# Nanobody substitutions against a Nocardioides HTH hxlR-type domain-containing protein

Target sequence: MLLPSDPGRGVFHSRWDIEIIALGLMGECRFGDFQRRLGISRKVLSERLRQLVAEDFFERRLYQARPPRYEYRLTPKGKALRVAIAAMAAWVREWRPGLEDSWLIEPHE

Starting nanobody, numbered sequentially: QVQLVESGGGVVQAGGSLRLSCAASGSTSSVDQYAWYRQAPGNVRRLVAAIYTRYGSTNYEDSVRGRFTISRDNAENTVSLQMNSLKPEDTAIYYCNVMSFKPRKFLLYESWGQGTQVTVSS

Structure prediction before any mutation:
Amino acid sequence: MLLPSDPGRGVFHSRWDIEIIALGLMGECRFGDFQRRLGISRKVLSERLRQLVAEDFFERRLYQARPPRYEYRLTPKGKALRVAIAAMAAWVREWRPGLEDSWLIEPHE
Amino acid sequence: QVQLVESGGGVVQAGGSLRLSCAASGSTSSVDQYAWYRQAPGNVRRLVAAIYTRYGSTNYEDSVRGRFTISRDNAENTVSLQMNSLKPEDTAIYYCNVMSFKPRKFLLYESWGQGTQVTVSS
């Protein structure tokens, strides 16, 4: 179910949606941290997070008032995807074993 | 790629305490999350507590919040679960779990320990 038959009606609109949820499951909650781990533009990430909030996978929370700073926390709906994400990843590991050899070390500050 | 060995389970009376320990070995430098899960007979495994390696933040199941504490020793690659004020409903097999995630390639690595029994008698 990765491509919707009706735009705005599918569960996921981009390959990034599942990866953002997976990062949320790992404890990432700040825009800059998502962007650094994914290596995508601010514009793309902003659009994906807005959509994921609109679909109740994340909630946007103010965690500092001055200056205003926000974080994104998985909702119970978002957390419920852990099992599905783990199952898909297990399938990738078993049936695409060469993929592990081609991954790059992630950049870090 | 990560091996996990749990210890510390046993039988304890209601109101008592236990400390579970999980030693991780292997490719531990890439672990994003350490967690404890539990499975009561006839039920699915459920998250009890997690600790995230990047910022040290924690997450707890509602029923254990305030009674259980997850902690991590980075130098020894050990994660622990301090369980206080134990109740009979805490009886379960407790499993150590690790996860790491490589975005862009959708590579998620997960490992489980063999489990350790915790039995809380009334």

All structures and binding effects here are computed, and none has been tested by experiment.

## CDR3 and CDR2 along the target's helices

L108S is expected to be a far weaker binder than the starting design. Leu108 in CDR3 rests against the target's Met26 and Ala89, and the serine variant cannot be placed reliably. A small polar group probably covers this nonpolar patch poorly.

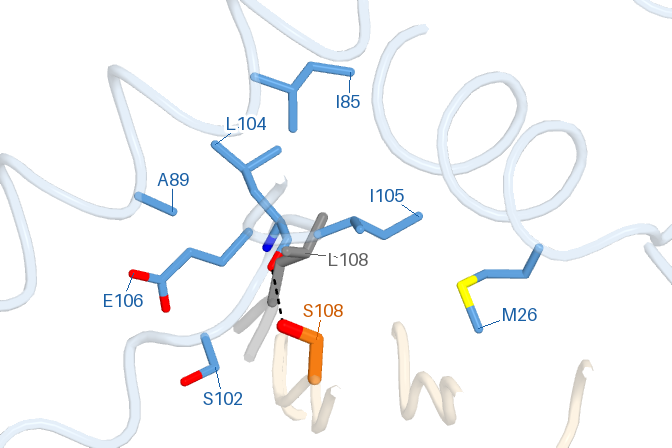
L108S near the target's Met26, Ile85 and Ala89, with the old side chain gray, the new one orange and target residues blue. These views use one predicted model apiece and draw its polar contacts as dashes; the description keeps to bonds found in a majority of the models.

Y55H with P103D comes out far behind in the prediction. Tyr55 in CDR2 hydrogen-bonds to the target's Asp33, while Pro103 in CDR3 lies against its Leu23 and Arg37. The variant's placement is uncertain, and either substitution could be responsible.

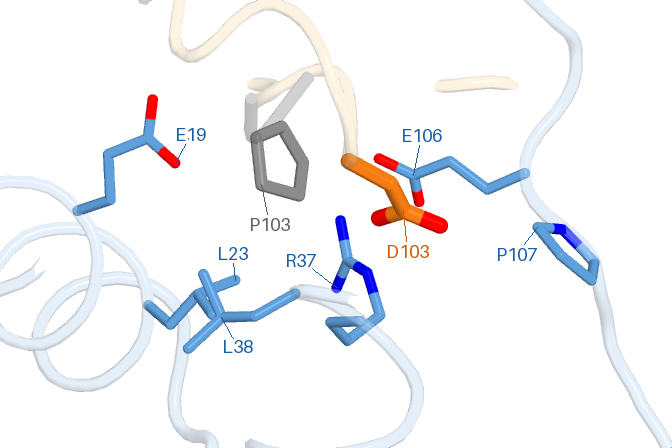
P103D overlaid on the earlier pose, beside the target's Leu23, Arg37 and Leu38.

With L107D and Y109N in CDR3, predicted affinity increases, and this variant becomes the running best. Leu107 contacts the target's Leu99, Glu100 and Trp103, whereas aspartate only grazes its Arg93. Asn109 hydrogen-bonds to that arginine, replacing tyrosine's packing with Arg93 and Glu100. Polar or acidic groups may suit this basic spot, though the two contributions cannot be separated.

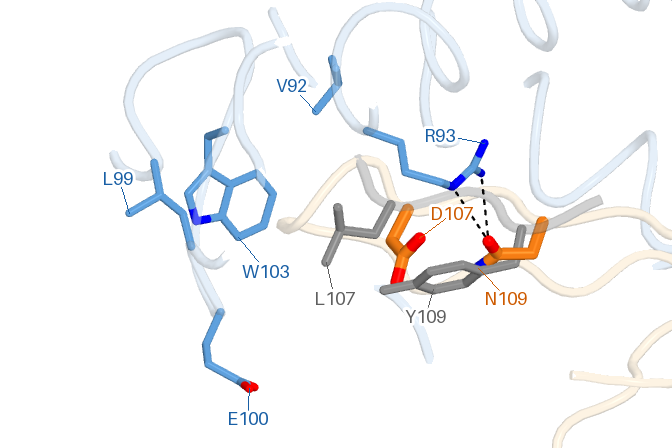
L107D and Y109N with the target's Arg93, Leu99, Glu100 and Trp103.

P103H sharply decreases predicted affinity. In the running best, Pro103 nestles against the target's Leu23, Arg37 and Leu38; with histidine, no dependable binding arrangement emerges. Proline's compact ring may both fit this site and hold CDR3 in shape.

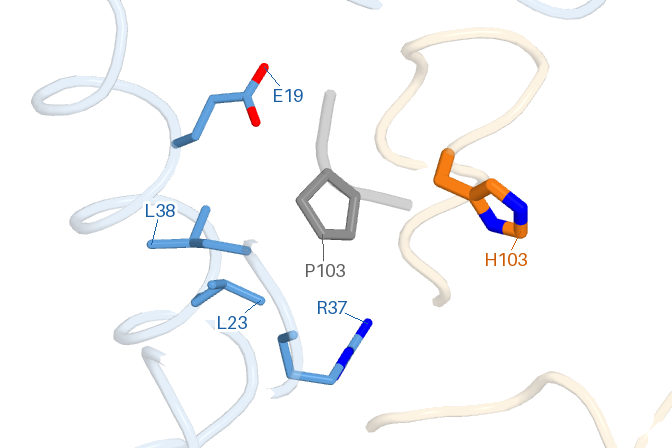
P103H overlaid on the earlier pose, near the target's Leu23, Arg37 and Leu38.

S100Y with P103L also falls far behind in the prediction, with no reliable placement. Ser100 in CDR3 only brushes the target's Met26. Leucine keeps position 103 nonpolar but loses proline's backbone constraint, which may matter, although the bulky Tyr100 could also be the cause.

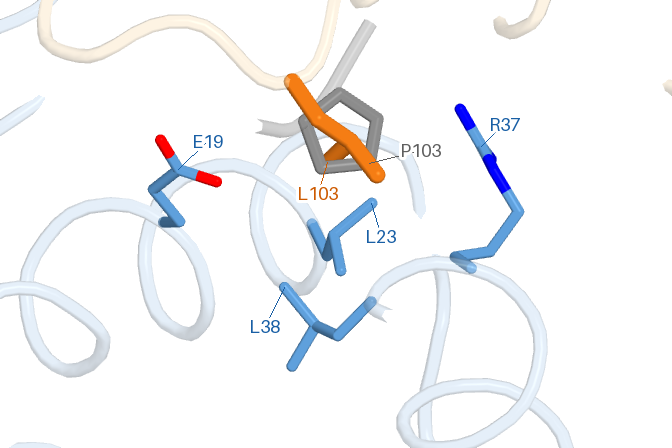
P103L overlaid on the earlier pose, near the target's Leu23, Arg37 and Leu38.

K105R with F106L is expected to bind much more weakly. In CDR3, Arg105 keeps lysine's salt bridge to the target's Glu100. Phe106 reaches the target's Ile18, Ile85, Met88, Ala89 and Leu104, but leucine retains only Met88. An underfilled hydrophobic pocket is a plausible explanation, though F106L is not tested alone.

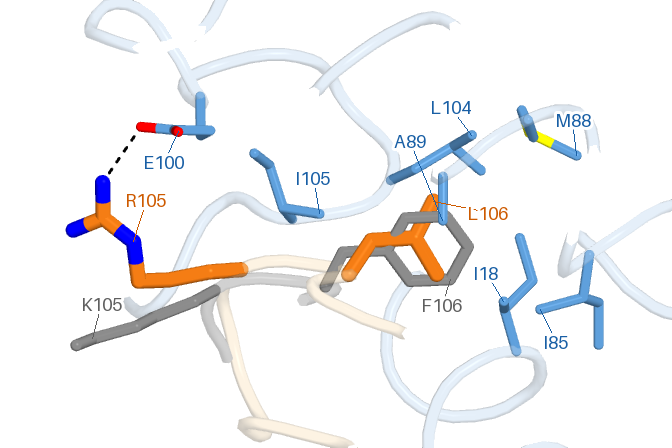
F106L and K105R with the target's Ile18, Ile85, Met88, Ala89, Glu100 and Leu104.

For D32H with L108F, predicted affinity drops steeply. Asp32 in CDR1 touches the target's Met26 and forms a salt bridge with its Arg37. Leu108 also meets Met26, and its backbone hydrogen-bonds to the target's Arg93. The variant's position is unresolved, so lost charge pairing and crowding by phenylalanine both remain possible.

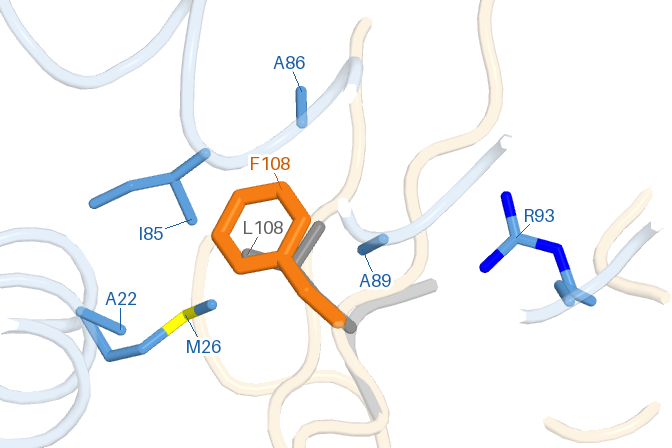
L108F among the target's Met26, Ile85, Ala86, Ala89 and Arg93.

## CDR2 and the target's Gly27 to Arg37 stretch

Y55R comes out far ahead in the prediction and becomes the running best, retaining Asp107 and Asn109. Tyr55 by now makes only marginal contact with the target's Asp33. Arginine forms a salt bridge there and lies along the target's Arg30, apparently gaining more than the nearby like charge costs. CDR3 adjusts too: the backbone of Arg104 gains hydrogen bonding to the target's Ser102, and Phe106 reaches its Glu19.

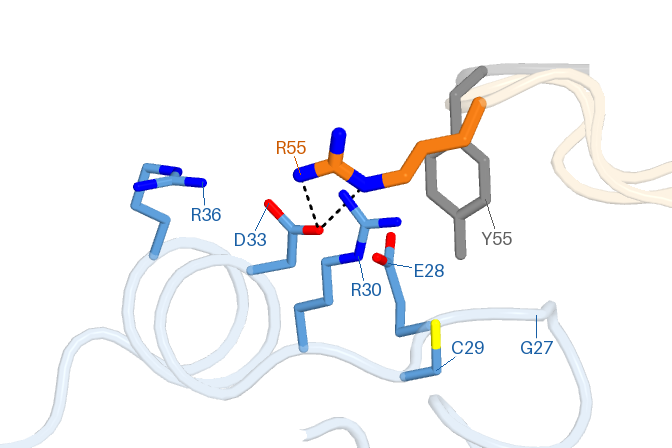
Y55R beside the target's Arg30 and Asp33.

R54S with L108I is expected to be a weaker binder. Arg54 in CDR2 forms a salt bridge with the target's Glu28 and leans on its Arg37 despite their like charges; serine offers just a hydrogen bond to Glu28. Ile108 keeps the backbone bond to the target's Arg93 but contacts Ala89 instead of Ala86. The binder's Gln33 also loses its bond to the target's Leu25 backbone, so the cost may be spread across the interface.

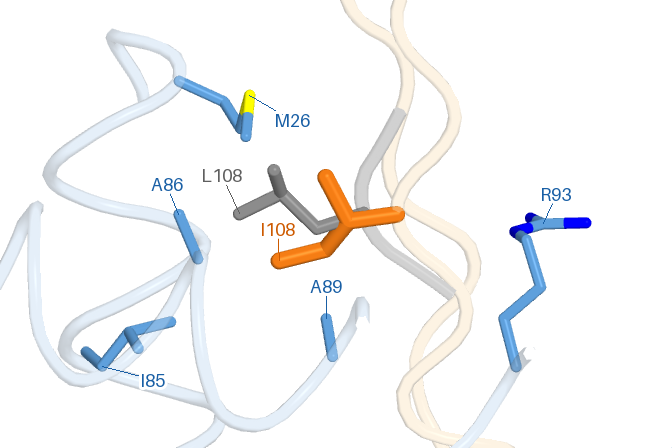
L108I near the target's Ala86, Ala89 and Arg93.

R54H with S100D leaves predicted affinity about unchanged, and neither substitution is kept. His54 hydrogen-bonds to the target's Glu28 and contacts its Asp33, while Asp100, like serine, only skims its Met26. The binder's Arg104 loses contact with the target's Trp16 and Glu19 but also escapes the like charge of its Arg15. Gains and losses may cancel, and the Glu28 salt bridge appears replaceable.

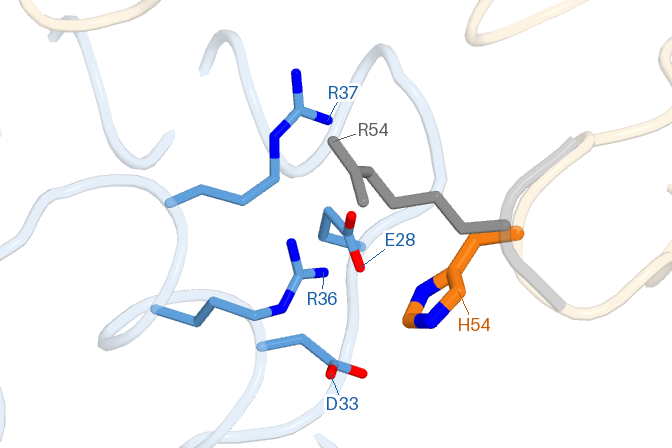
R54H with the target's Glu28, Asp33 and Arg37.

Y52R with S100D brings a large decrease in predicted affinity. Tyr52 in CDR2 covers the target's Met26 and Gly27. Arginine gives up Met26 while gaining a salt bridge to Glu28 and a hydrogen bond to the Gly27 backbone. Elsewhere, Phe106 and Leu108 lose the target's Ile85 and Ala86, respectively. Since Asp100 also appears in the preceding neutral variant, suspicion falls on Arg52, whose polar bonds may not repay the lost packing.

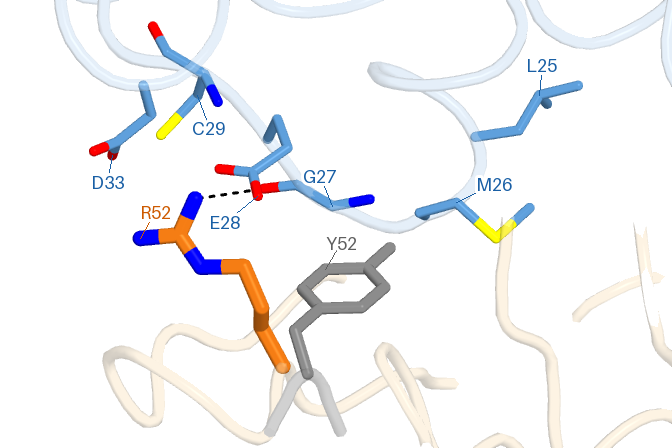
Y52R beside the target's Met26, Gly27 and Glu28.

## CDR1 and the middle of CDR3

Q33V is expected to be a much weaker binder. Gln33 in CDR1 hydrogen-bonds to the backbone of the target's Leu25; valine cannot, and sits against Met26 instead. In CDR3, Pro103 loses the target's Leu38 and Arg104 loses its Ser102. Glutamine may therefore help position the whole binding face.

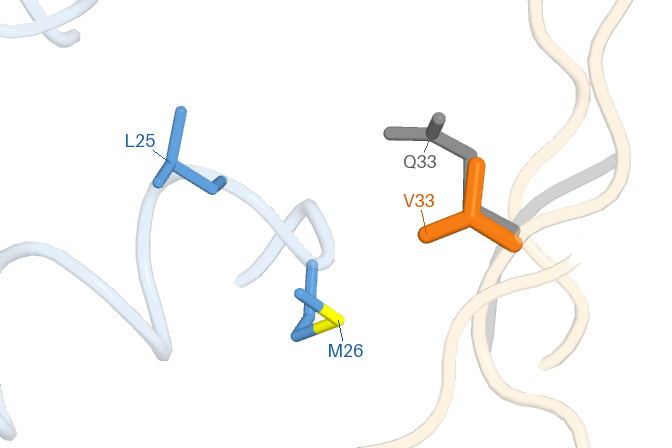
Q33V next to the target's Leu25 and Met26.

With Q33Y, the design comes out far behind in the prediction. Tyrosine hydrogen-bonds to the target's Arg82 instead of Leu25, and the binder's Arg104 loses the target's Trp16 and Glu19. Together with the valine result, this suggests that the particular bond to Leu25 matters more than polarity alone.

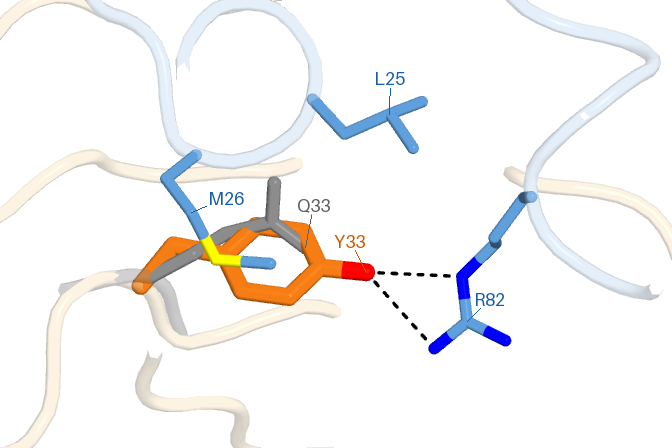
Q33Y with the target's Leu25, Met26 and Arg82.

Predicted affinity decreases greatly with F101L and N109Y. Phe101 in CDR3 spans the target's Glu19, Ala22, Leu23 and Met26, with a backbone hydrogen bond to its Arg37, while Asn109 bonds to its Arg93. The variant lacks a trustworthy placement. Tyr109 is compatible with the starting complex, which hints at the lost Phe101 ring without isolating it.

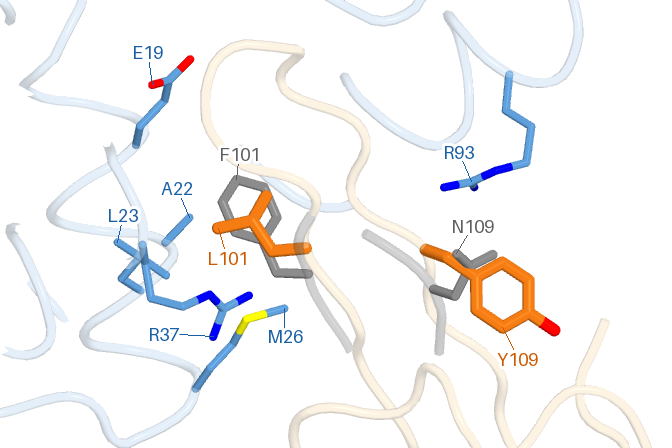
F101L and N109Y with the target's Glu19, Ala22, Leu23, Met26 and Arg93.

D32L with R104G is expected to bind far more weakly, and its orientation is uncertain. Leucine cannot replace the salt bridge from Asp32 to the target's Arg37. Arg104 in CDR3 lies against the target's Trp16, pairs with its Asp101 and hydrogen-bonds to the backbone of its Leu38 and Gly39. Glycine removes that side chain and may loosen the loop, but either loss could dominate.

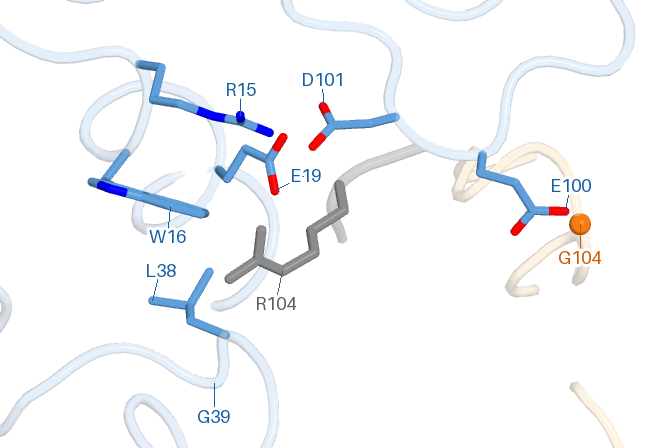
R104G overlaid on the earlier pose, among the target's Trp16, Glu19, Leu38, Gly39 and Asp101.

Q33S with K105V comes out behind in the prediction. The short Ser33 scarcely reaches the target's Leu25 and loses the hydrogen bond, while Val105 contacts the target's Trp103 instead of Glu100. The binder's Pro103 and Arg104 also lose the target's Leu23 and Gly39, respectively. The result fits a preference for Gln33, though valine's share is unknown.

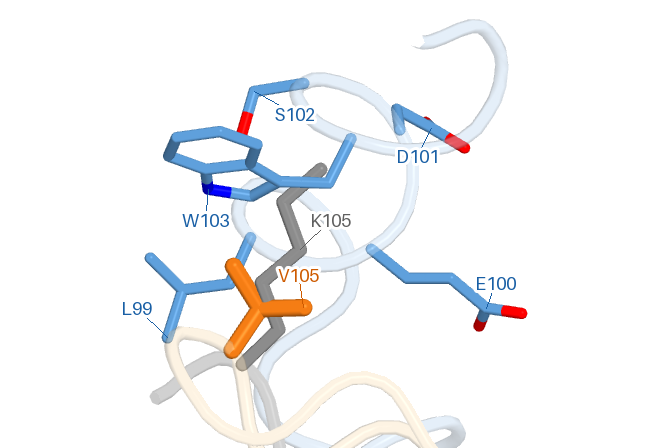
K105V near the target's Glu100 and Trp103.

## The whole interface

The best design overall carries Y55R, L107D and Y109N and is expected to be a much stronger binder than the start. Its complex is confidently modeled, with Asp107 now forming a salt bridge to the target's Arg93.

Final sequence: QVQLVESGGGVVQAGGSLRLSCAASGSTSSVDQYAWYRQAPGNVRRLVAAIYTRRGSTNYEDSVRGRFTISRDNAENTVSLQMNSLKPEDTAIYYCNVMSFKPRKFDLNESWGQGTQVTVSS

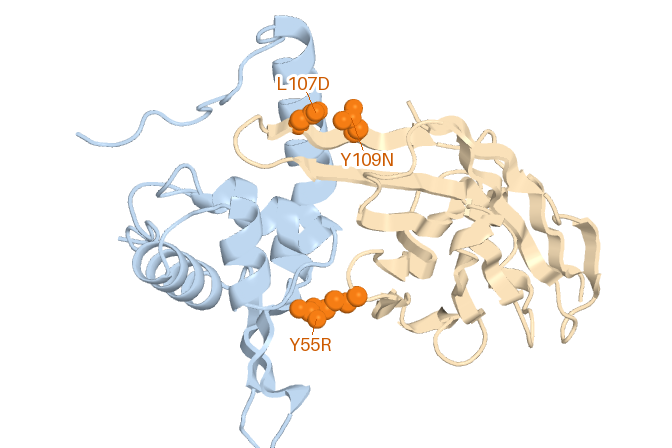
The final complex, with the target pale blue, the binder pale orange and the side chains changed by Y55R, L107D and Y109N as orange spheres.

The predictions favor a nonpolar center on the binder. Phe101 and Pro103 cover the target's surface around Leu23, Phe106 fills the site by Ile18, Ile85 and Met88, Leu108 meets Ala86, and Tyr52 covers Met26. Around this center they favor well-placed polar groups: Gln33 for the target's Leu25 backbone, Arg55 for its Asp33, and the Asp107 and Asn109 pair for its Arg93. The favored design also keeps Arg104 reaching the target's Asp101, and the acidic Asp32 and Glu110 facing its Arg37 and Arg82.

Single substitutions argue most clearly against serine at binder position 108, histidine at 103, and valine or tyrosine at 33. Paired variants more tentatively discourage shrinking either phenylalanine, replacing Asp32 or Arg104, or trading the packing of Tyr52 for a salt bridge.